A minibinder against a SpoVT-AbrB domain-containing protein

The binder covered a surface made mostly of strands on a SpoVT-AbrB domain-containing protein from Enterobacteriaceae, where exposed hydrophobic side chains lay among arginines and threonines. Nothing was measured at the bench: all structures and effects on binding were computed.

Target sequence: MKDQGINDFISICDVVKKRGRKGGRQPYSNKLSISQTCRRINDQQVRFMNINIPEDIMSKARLKKGDRIDIAFTANGMKWRLKVVPNGEQGYSITTPSTNSKRGQIRLTWCEGIPIIGGDEAIRKARAIAVEETMRVSPAELIFELGEISVEAKRES

Starting binder, 66 residues: SEDQAFLALAKFTDLANRSPEAQAVLDAFFARSGDDYEVSPADGQVQGDLLERNGFTEYARMIRNQ

Here is the predicted structure of the unmutated complex.
Amino acid sequence: MKDQGINDFISICDVVKKRGRKGGRQPYSNKLSISQTCRRINDQQVRFMNINIPEDIMSKARLKKGDRIDIAFTANGMKWRLKVVPNGEQGYSITTPSTNSKRGQIRLTWCEGIPIIGGDEAIRKARAIAVEETMRVSPAELIFELGEISVEAKRES
Amino acid sequence: SEDQAFLALAKFTDLANRSPEAQAVLDAFFARSGDDYEVSPADGQVQGDLLERNGFTEYARMIRNQ
Repeated sequence: MKDQGINDFISICDVVKKRGRKGGRQPYSNKLSISQTCRRINDQQVRFMNINIPEDIMSKARLKKGDRIDIAFTANGMKWRLKVVPNGEQGYSITTPSTNSKRGQIRLTWCEGIPIIGGDEAIRKARAIAVEETMRVSPAELIFELGEISVEAKRES
Repeated sequence: SEDQAFLALAKFTDLANRSPEAQAVLDAFFARSGDDYEVSPADGQVQGDLLERNGFTEYARMIRNQ
């Protein structure tokens, strides 16, 4: 079975739907990216955010599993900074998607004040890949701007 | 239900940010299941136990009863 790029899986729907298109087809596992998933449950918005950091960027920024990261953004949500903070301070932990994976992920719930990268609360899933030319990669700090936003609106069940 | 399990998983993710024990469980969960946000019954029991121990009894029921 071939693995898929949405959370390590590639959805057949995404493959079929996006054949012959550009942008939103790229596997997120090898690109620096931010994704946001939103579901409305009992009139409550529940949002989950994932930041994916590929292996080469993990290495260049000297990031590793267990590092605590301060996540910052500009008001328009298009420019982001990840910065290592001392253990025991605020921030979010870098994890890996599997024991053997060298790419990093930061998973958190979204709260009011964090930008909605798709711009609309009704959006079920939005993803944006960092623009390589804008990346500033240094030890313990990563700054980047988001590019084209892929949006998936799903019908409510 | 899937919606309730997703809500409880989001809460468990918040707990994991403050709890190394919960973080280890969350890491193992994604290592087994990938990023489709599906919580198996076994995952629900482990996550539910930690949610309950940390005072999130309603979320514990949600993730156990999926």

The binder's first helix laid F6, L7 and L9 over a hydrophobic patch formed by target I41, V46 and F48. At one end, binder D3 paired with target R39, and at the other, binder N17 hydrogen-bonded to target R68 and G91. The second helix rested on target T95 and R107, and Y37 in the following binder loop reached target F48. This was the first working design.

Round 1 made F6Y+L7I+D14E in the first helix, and the model expected binding to rise sharply. Binder Y6 kept the old ring's contacts with target R39, I41, V46 and F48 but left T37. Binder I7 held target I41 and gave up V46, while the longer E14 still hydrogen-bonded to target T109. The pose shifted, taking binder T13 off target F48 and pairing binder D35 with target K125. The reseating may have helped, though no mutation could be credited alone. All three were kept.

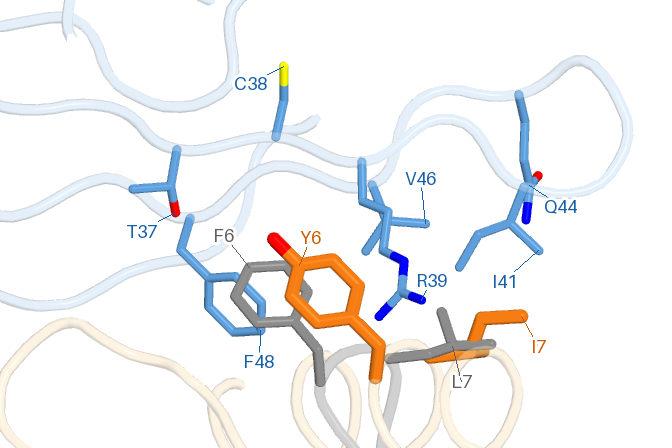
F6Y+L7I near target R39, I41, V46 and F48, with old side chains gray, new ones orange and target residues blue. Here and below, any dashes link polar atoms that lie close in one sampled model; some don't hold up in repeat predictions, and the text doesn't count them.

In round 2, E2Q+L9I+D27Q was a large predicted loss for binding. Binder E2 had formed a salt bridge with target R39, L9 had lain against target F48, and D27 against target T95. The variant could not be placed reliably. Removing acids beside a basic surface, or adding a β-branched residue to the helix, may have been responsible. The working design stood.

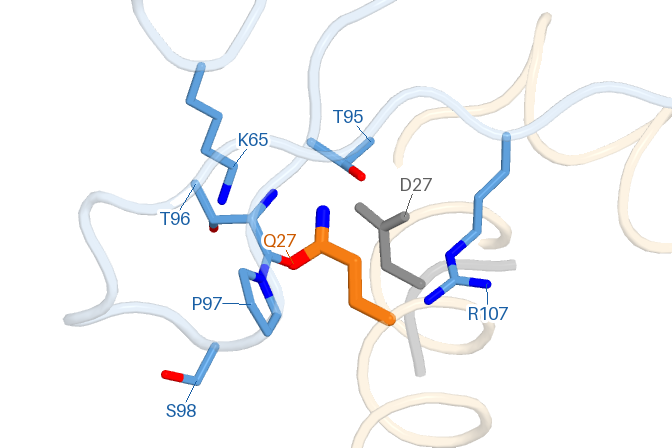
D27Q near target T95, P97 and R107.

In round 3, D3W+F30L+Y37V seemed strongly unfavorable to modelled binding, and was dropped. No dependable pose emerged. Tryptophan could not replace the charge pairing of binder D3 with target R39, and smaller aliphatic side chains probably covered target R107 and F48 less well than the rings of binder F30 and Y37 had.

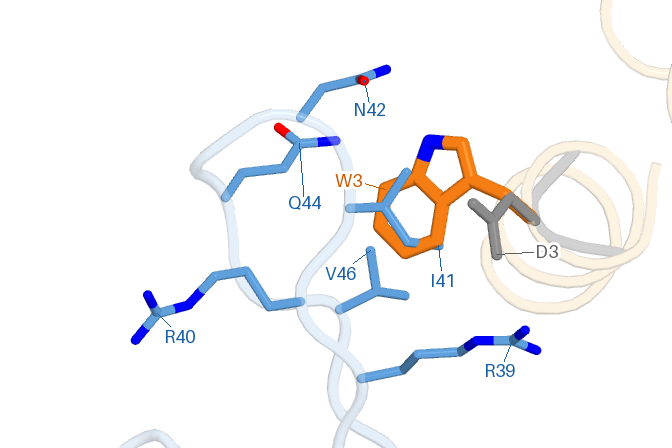
D3W, laid onto the earlier design's pose, near target R39 and I41.

For round 4's E2K+R18H+F30Y, the model expected binding to rise. Binder K2 lost the salt bridge to target R39, H18 grazed target E89 where arginine had made no lasting contact, and Y30 stayed against target R107. The salt bridge from binder D35 to target K125 also disappeared. A phenol ring suits an arginine neighbor, but these contacts did not explain the improvement. All three mutations entered the working design.

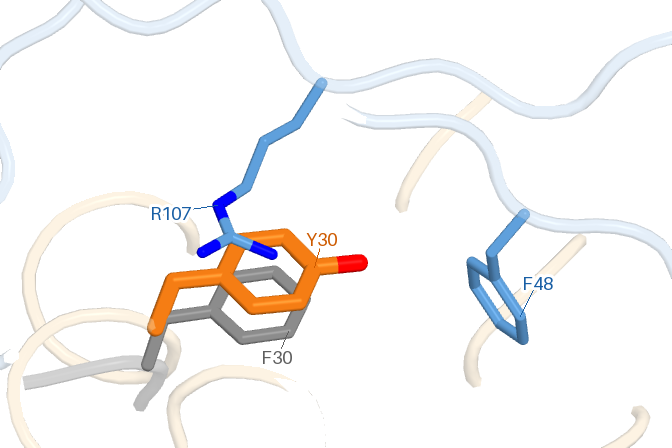
F30Y beside target F48 and R107.

Round 5's K2R+H18R+A31Y was computed to be a heavy loss for binding. Neither new arginine engaged the target steadily. In the second helix, binder A31 had only brushed target R21 and P97, whereas Y31 made a backbone hydrogen bond with P97 and leaned on S98. The pose moved, however. Binder E38 gained target K125, but binder Y6, D35 and Y37 lost their contacts with target V46, R107 and T37, respectively. The new contacts apparently cost better ones, and the variant was discarded.

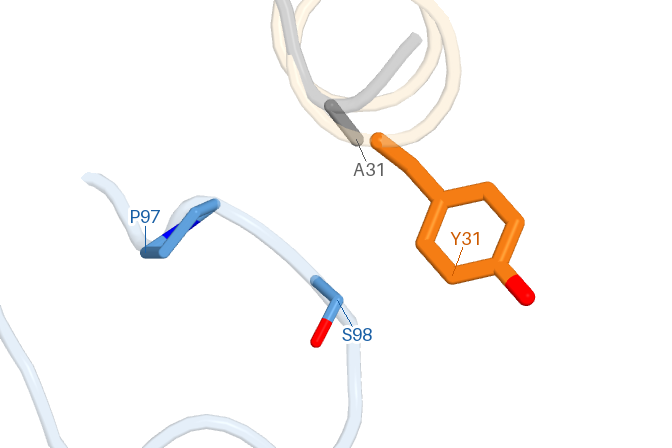
A31Y beside target P97 and S98.

In round 6, A10V+E38A appeared very unfavorable to predicted binding and was not kept. Binder A10 had sat against target F48, while loop residue E38 had no regular partner. The variant had no trustworthy pose, but valine may have crowded a close approach between helix and target, and it favors helices less than alanine does.

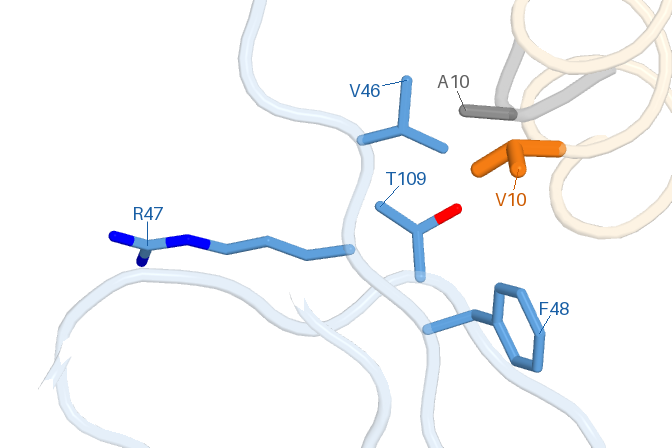
A10V near target V46, F48 and T109.

For K2R+A31Y in round 7, the model expected binding to fall steeply. This repeated round 5 with binder H18 retained, so H18R was not needed for a loss. The binding mode was uncertain. Since binder K2 had no stable contact, the likelier cause was bulk at position 31, near target R21 and P97. Neither mutation was retained.

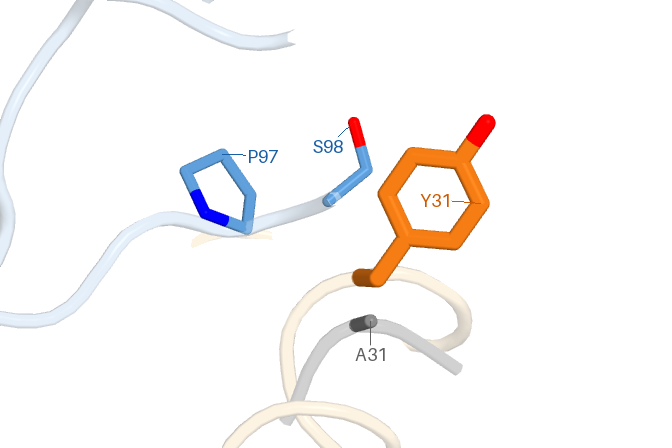
A31Y with target P97 and S98.

Round 8's D3E+Y6H+D36E was a major loss for computed binding and was set aside. The model found no convincing complex. Histidine, smaller and more polar than binder Y6, was probably a poorer cover for target I41, V46 and F48. Lengthening binder D3 could also have misaligned its salt bridge to target R39. Loop residue D36 had no steady contact to lose.

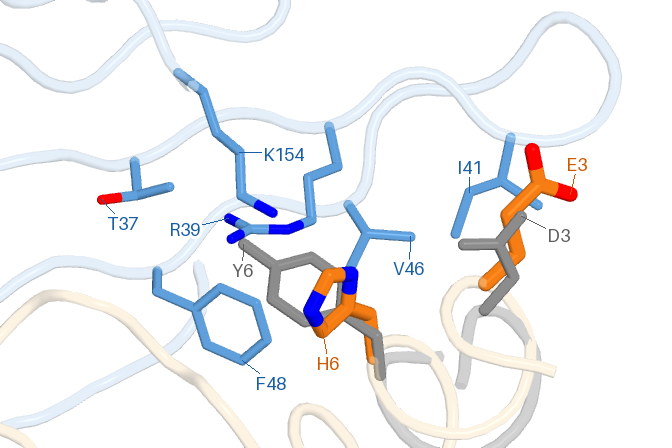
Y6H+D3E near target R39, I41, V46 and F48.

In round 9, T13S+N17V+E38D looked highly unfavorable to binding in the model, and left the pose unresolved. Binder N17 had hydrogen-bonded to target R68 and the G91 backbone while resting on Y92, and a valine side chain cannot form such bonds. Serine also removed a methyl group from binder T13, which had touched target L108 and T109. Binder E38 had been unengaged. The working design was unchanged.

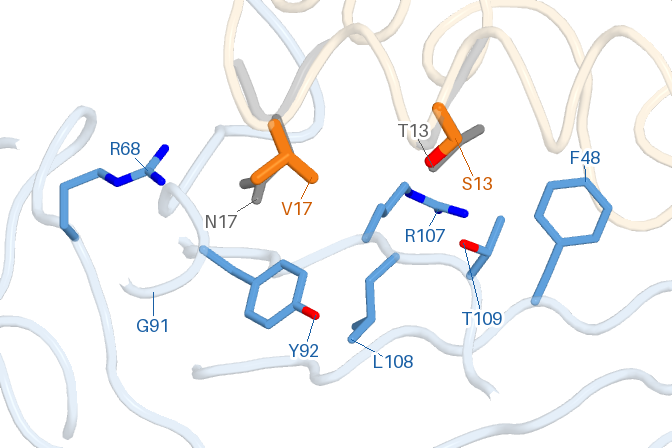
N17V+T13S, laid onto the earlier design's pose, near target R68, G91, Y92 and L108.

With D27H+Y37N in round 10, binding was expected to fall a long way. Binder D27 had contacted target T95, and binder Y37 had covered target T37 and F48. New contacts could not be assigned with confidence. Asparagine may have been too short to reach across from the loop, or the missing acid may have mattered. Both mutations were dropped.

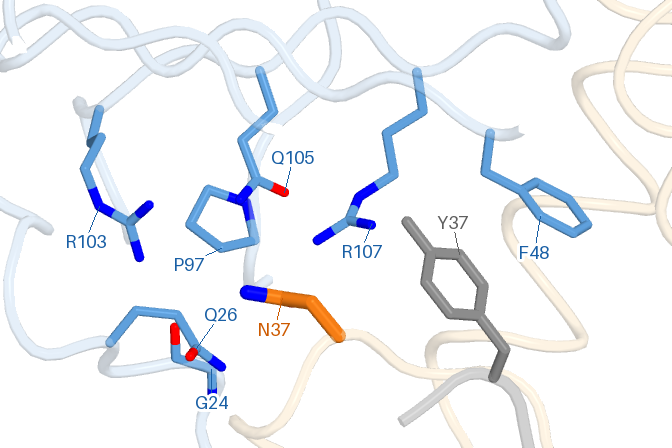
Y37N, laid onto the earlier design's pose, near target F48, Q105 and R107.

Round 11's A10M+Y30Q+E38D was a severe predicted loss for binding and was not carried forward. No reliable pose was found. As in round 6, a larger residue replaced binder A10 against target F48, again suggesting little room there. But glutamine also removed the binder ring lying on target R107, and the loop acid was shortened, so the cause was not isolated.

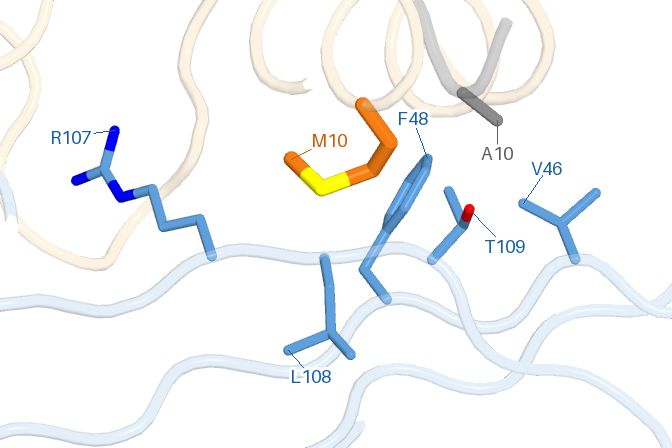
A10M near target V46, F48 and R107.

In round 12, Y6F+Q23R+Y30F seemed strongly unfavorable to modelled binding. Both phenylalanines kept the target partners of the tyrosines they replaced. Binder position 23 moved from target T95 to S93, and binder D3 lost its salt bridge to target R39. That loss, the missing hydroxyls or the added positive charge could each have contributed. The working design kept its tyrosines and Q23.

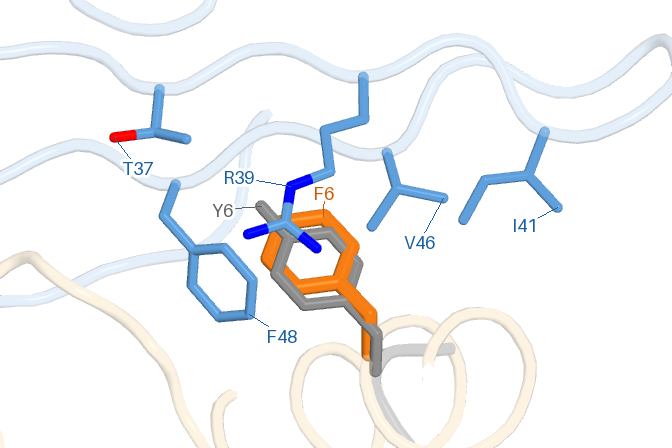
Y6F among target R39, I41, V46 and F48.

For round 13's A10V+D35N+Y37E, the model expected binding to drop sharply, and it could not settle on a pose. Asparagine removed the charge that binder D35 had paired with target R107, and glutamate put an acid where binder Y37 had met target T37 and F48. A10V, already suspect from round 6, clouded any reading of these loop mutations. None was kept.

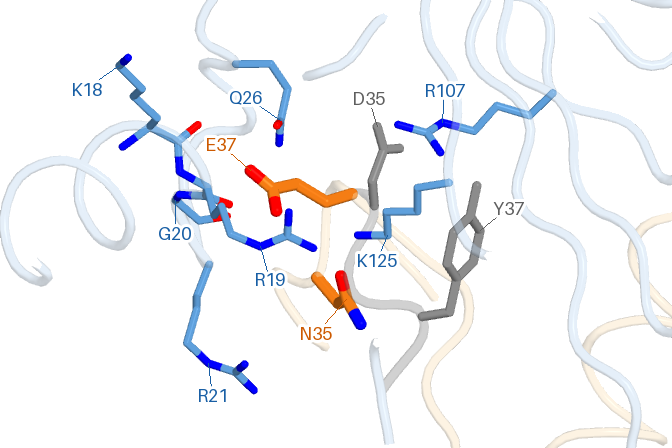
Y37E+D35N, laid onto the earlier design's pose, near target R21, R107 and K125.

In round 14, A31L+R32D+G34T was a large computed loss for binding and was discarded. Binder A31 and R32 had only skimmed target R21, with A31 also near P97, and binder G34 had grazed target R107. The variant's placement was uncertain, and such light contacts explained little. Leucine may have crowded position 31, or threonine may have strained a turn that relied on glycine's flexibility.

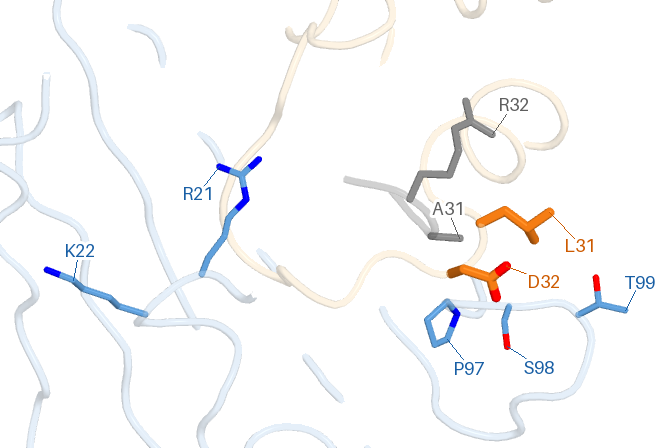
A31L+R32D near target R21, P97 and S98.

Placed in the working design in round 15, I7L+Y30F+S33R appeared very unfavorable to predicted binding. Binder L7 still met target I41 and F30 still met target R107, while R33 lost serine's faint touch on target G20. These small differences did not account for the result. Y30F was shared with round 12, hinting that the hydroxyl mattered, though it was not tested alone. The variant was dropped.

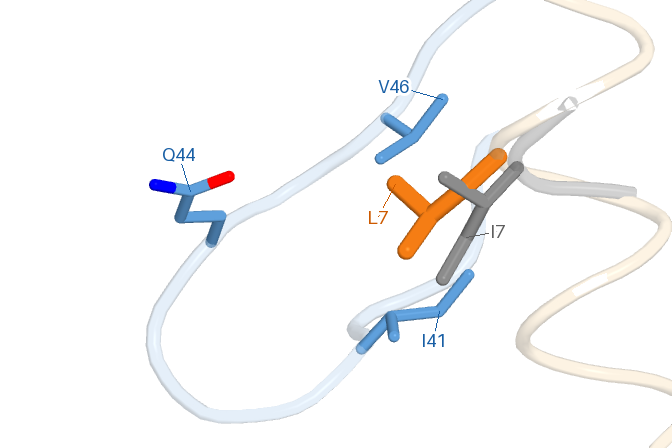
I7L beside target I41, Q44 and V46.

For R32D+D36Y in round 16, the model expected binding to fall greatly, and offered no credible pose. Binder R32 had scarcely reached target R21 and D36 had no consistent partner, so contacts gave no explanation. Aspartate may have destabilized the end of the second helix, or tyrosine may have reshaped the loop. The working design stood.

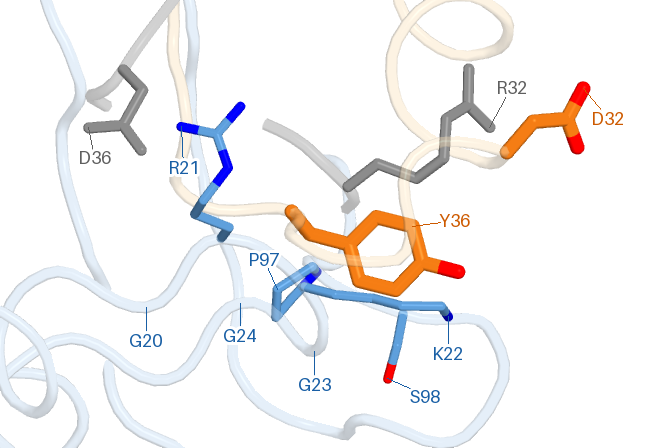
D36Y+R32D, laid onto the earlier design's pose, near target G20, R21 and K22.

Round 17's Y37K+L50I was a predicted gain for binding. Binder K37 stayed against target F48 and hydrogen-bonded to target T37, which tyrosine had only leaned on. Lysine plausibly suited this spot by offering both a long hydrocarbon stem and a hydrogen-bond donor. Binder D27 also gained a hydrogen bond to target T95. Position 50, in the binder's third helix, had no steady target contact before or after, though an indirect effect remained possible. Both mutations were kept.

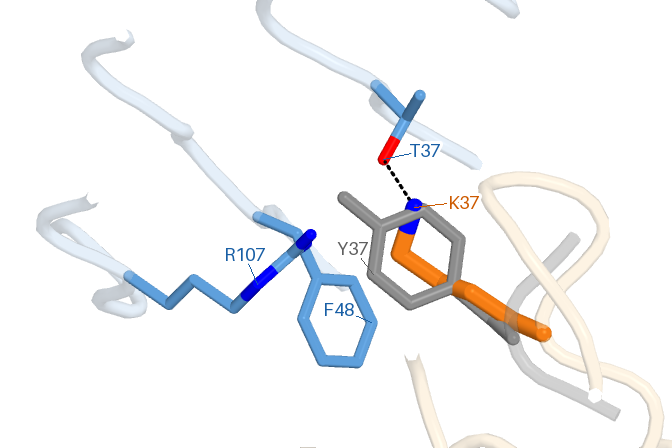
Y37K beside target T37, F48 and R107.

The round 17 design was the best overall, with predicted binding far better than at the start. It carried E2K+F6Y+L7I+D14E+R18H+F30Y+Y37K+L50I, and its interface was modelled with confidence.

Final binder: SKDQAYIALAKFTELANHSPEAQAVLDAFYARSGDDKEVSPADGQVQGDILERNGFTEYARMIRNQ

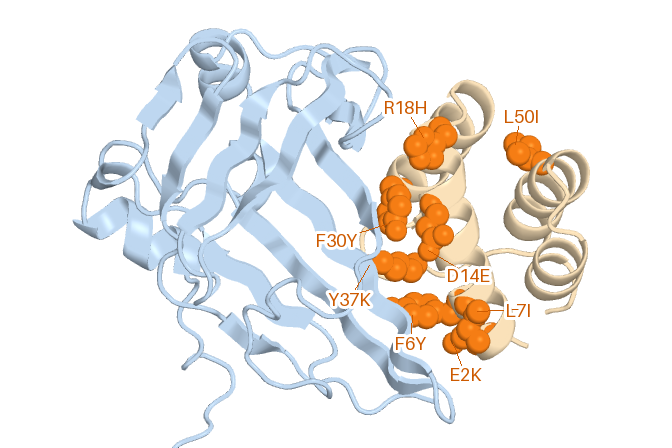
The whole final complex, with the target pale blue, the binder pale orange and side chains that differ from the start as orange spheres.

Because mutations always came in groups, the preferences at single positions were inferred. The predictions favored a first helix covering target I41, V46 and F48 with tyrosine at binder position 6, aliphatic residues at 7 and 9, and a small alanine at 10, with binder T13 against target L108. Polar anchors flanked this patch: binder D3 for target R39, and binder N17 for target R68 and the backbone of G91 and S93. Beyond that helix, they favored aspartate at binder position 27 for target T95, tyrosine at 30 for target R107, and lysine at 37 for target T37 and F48.

The predictions went against variants that added bulk at binder positions 10 or 31, replaced the polar anchors, gave up the tyrosines at 6 or 30, or put a short or acidic residue at 37. They also favored leaving binder positions 32 to 36 alone, even where those residues made little contact with the target.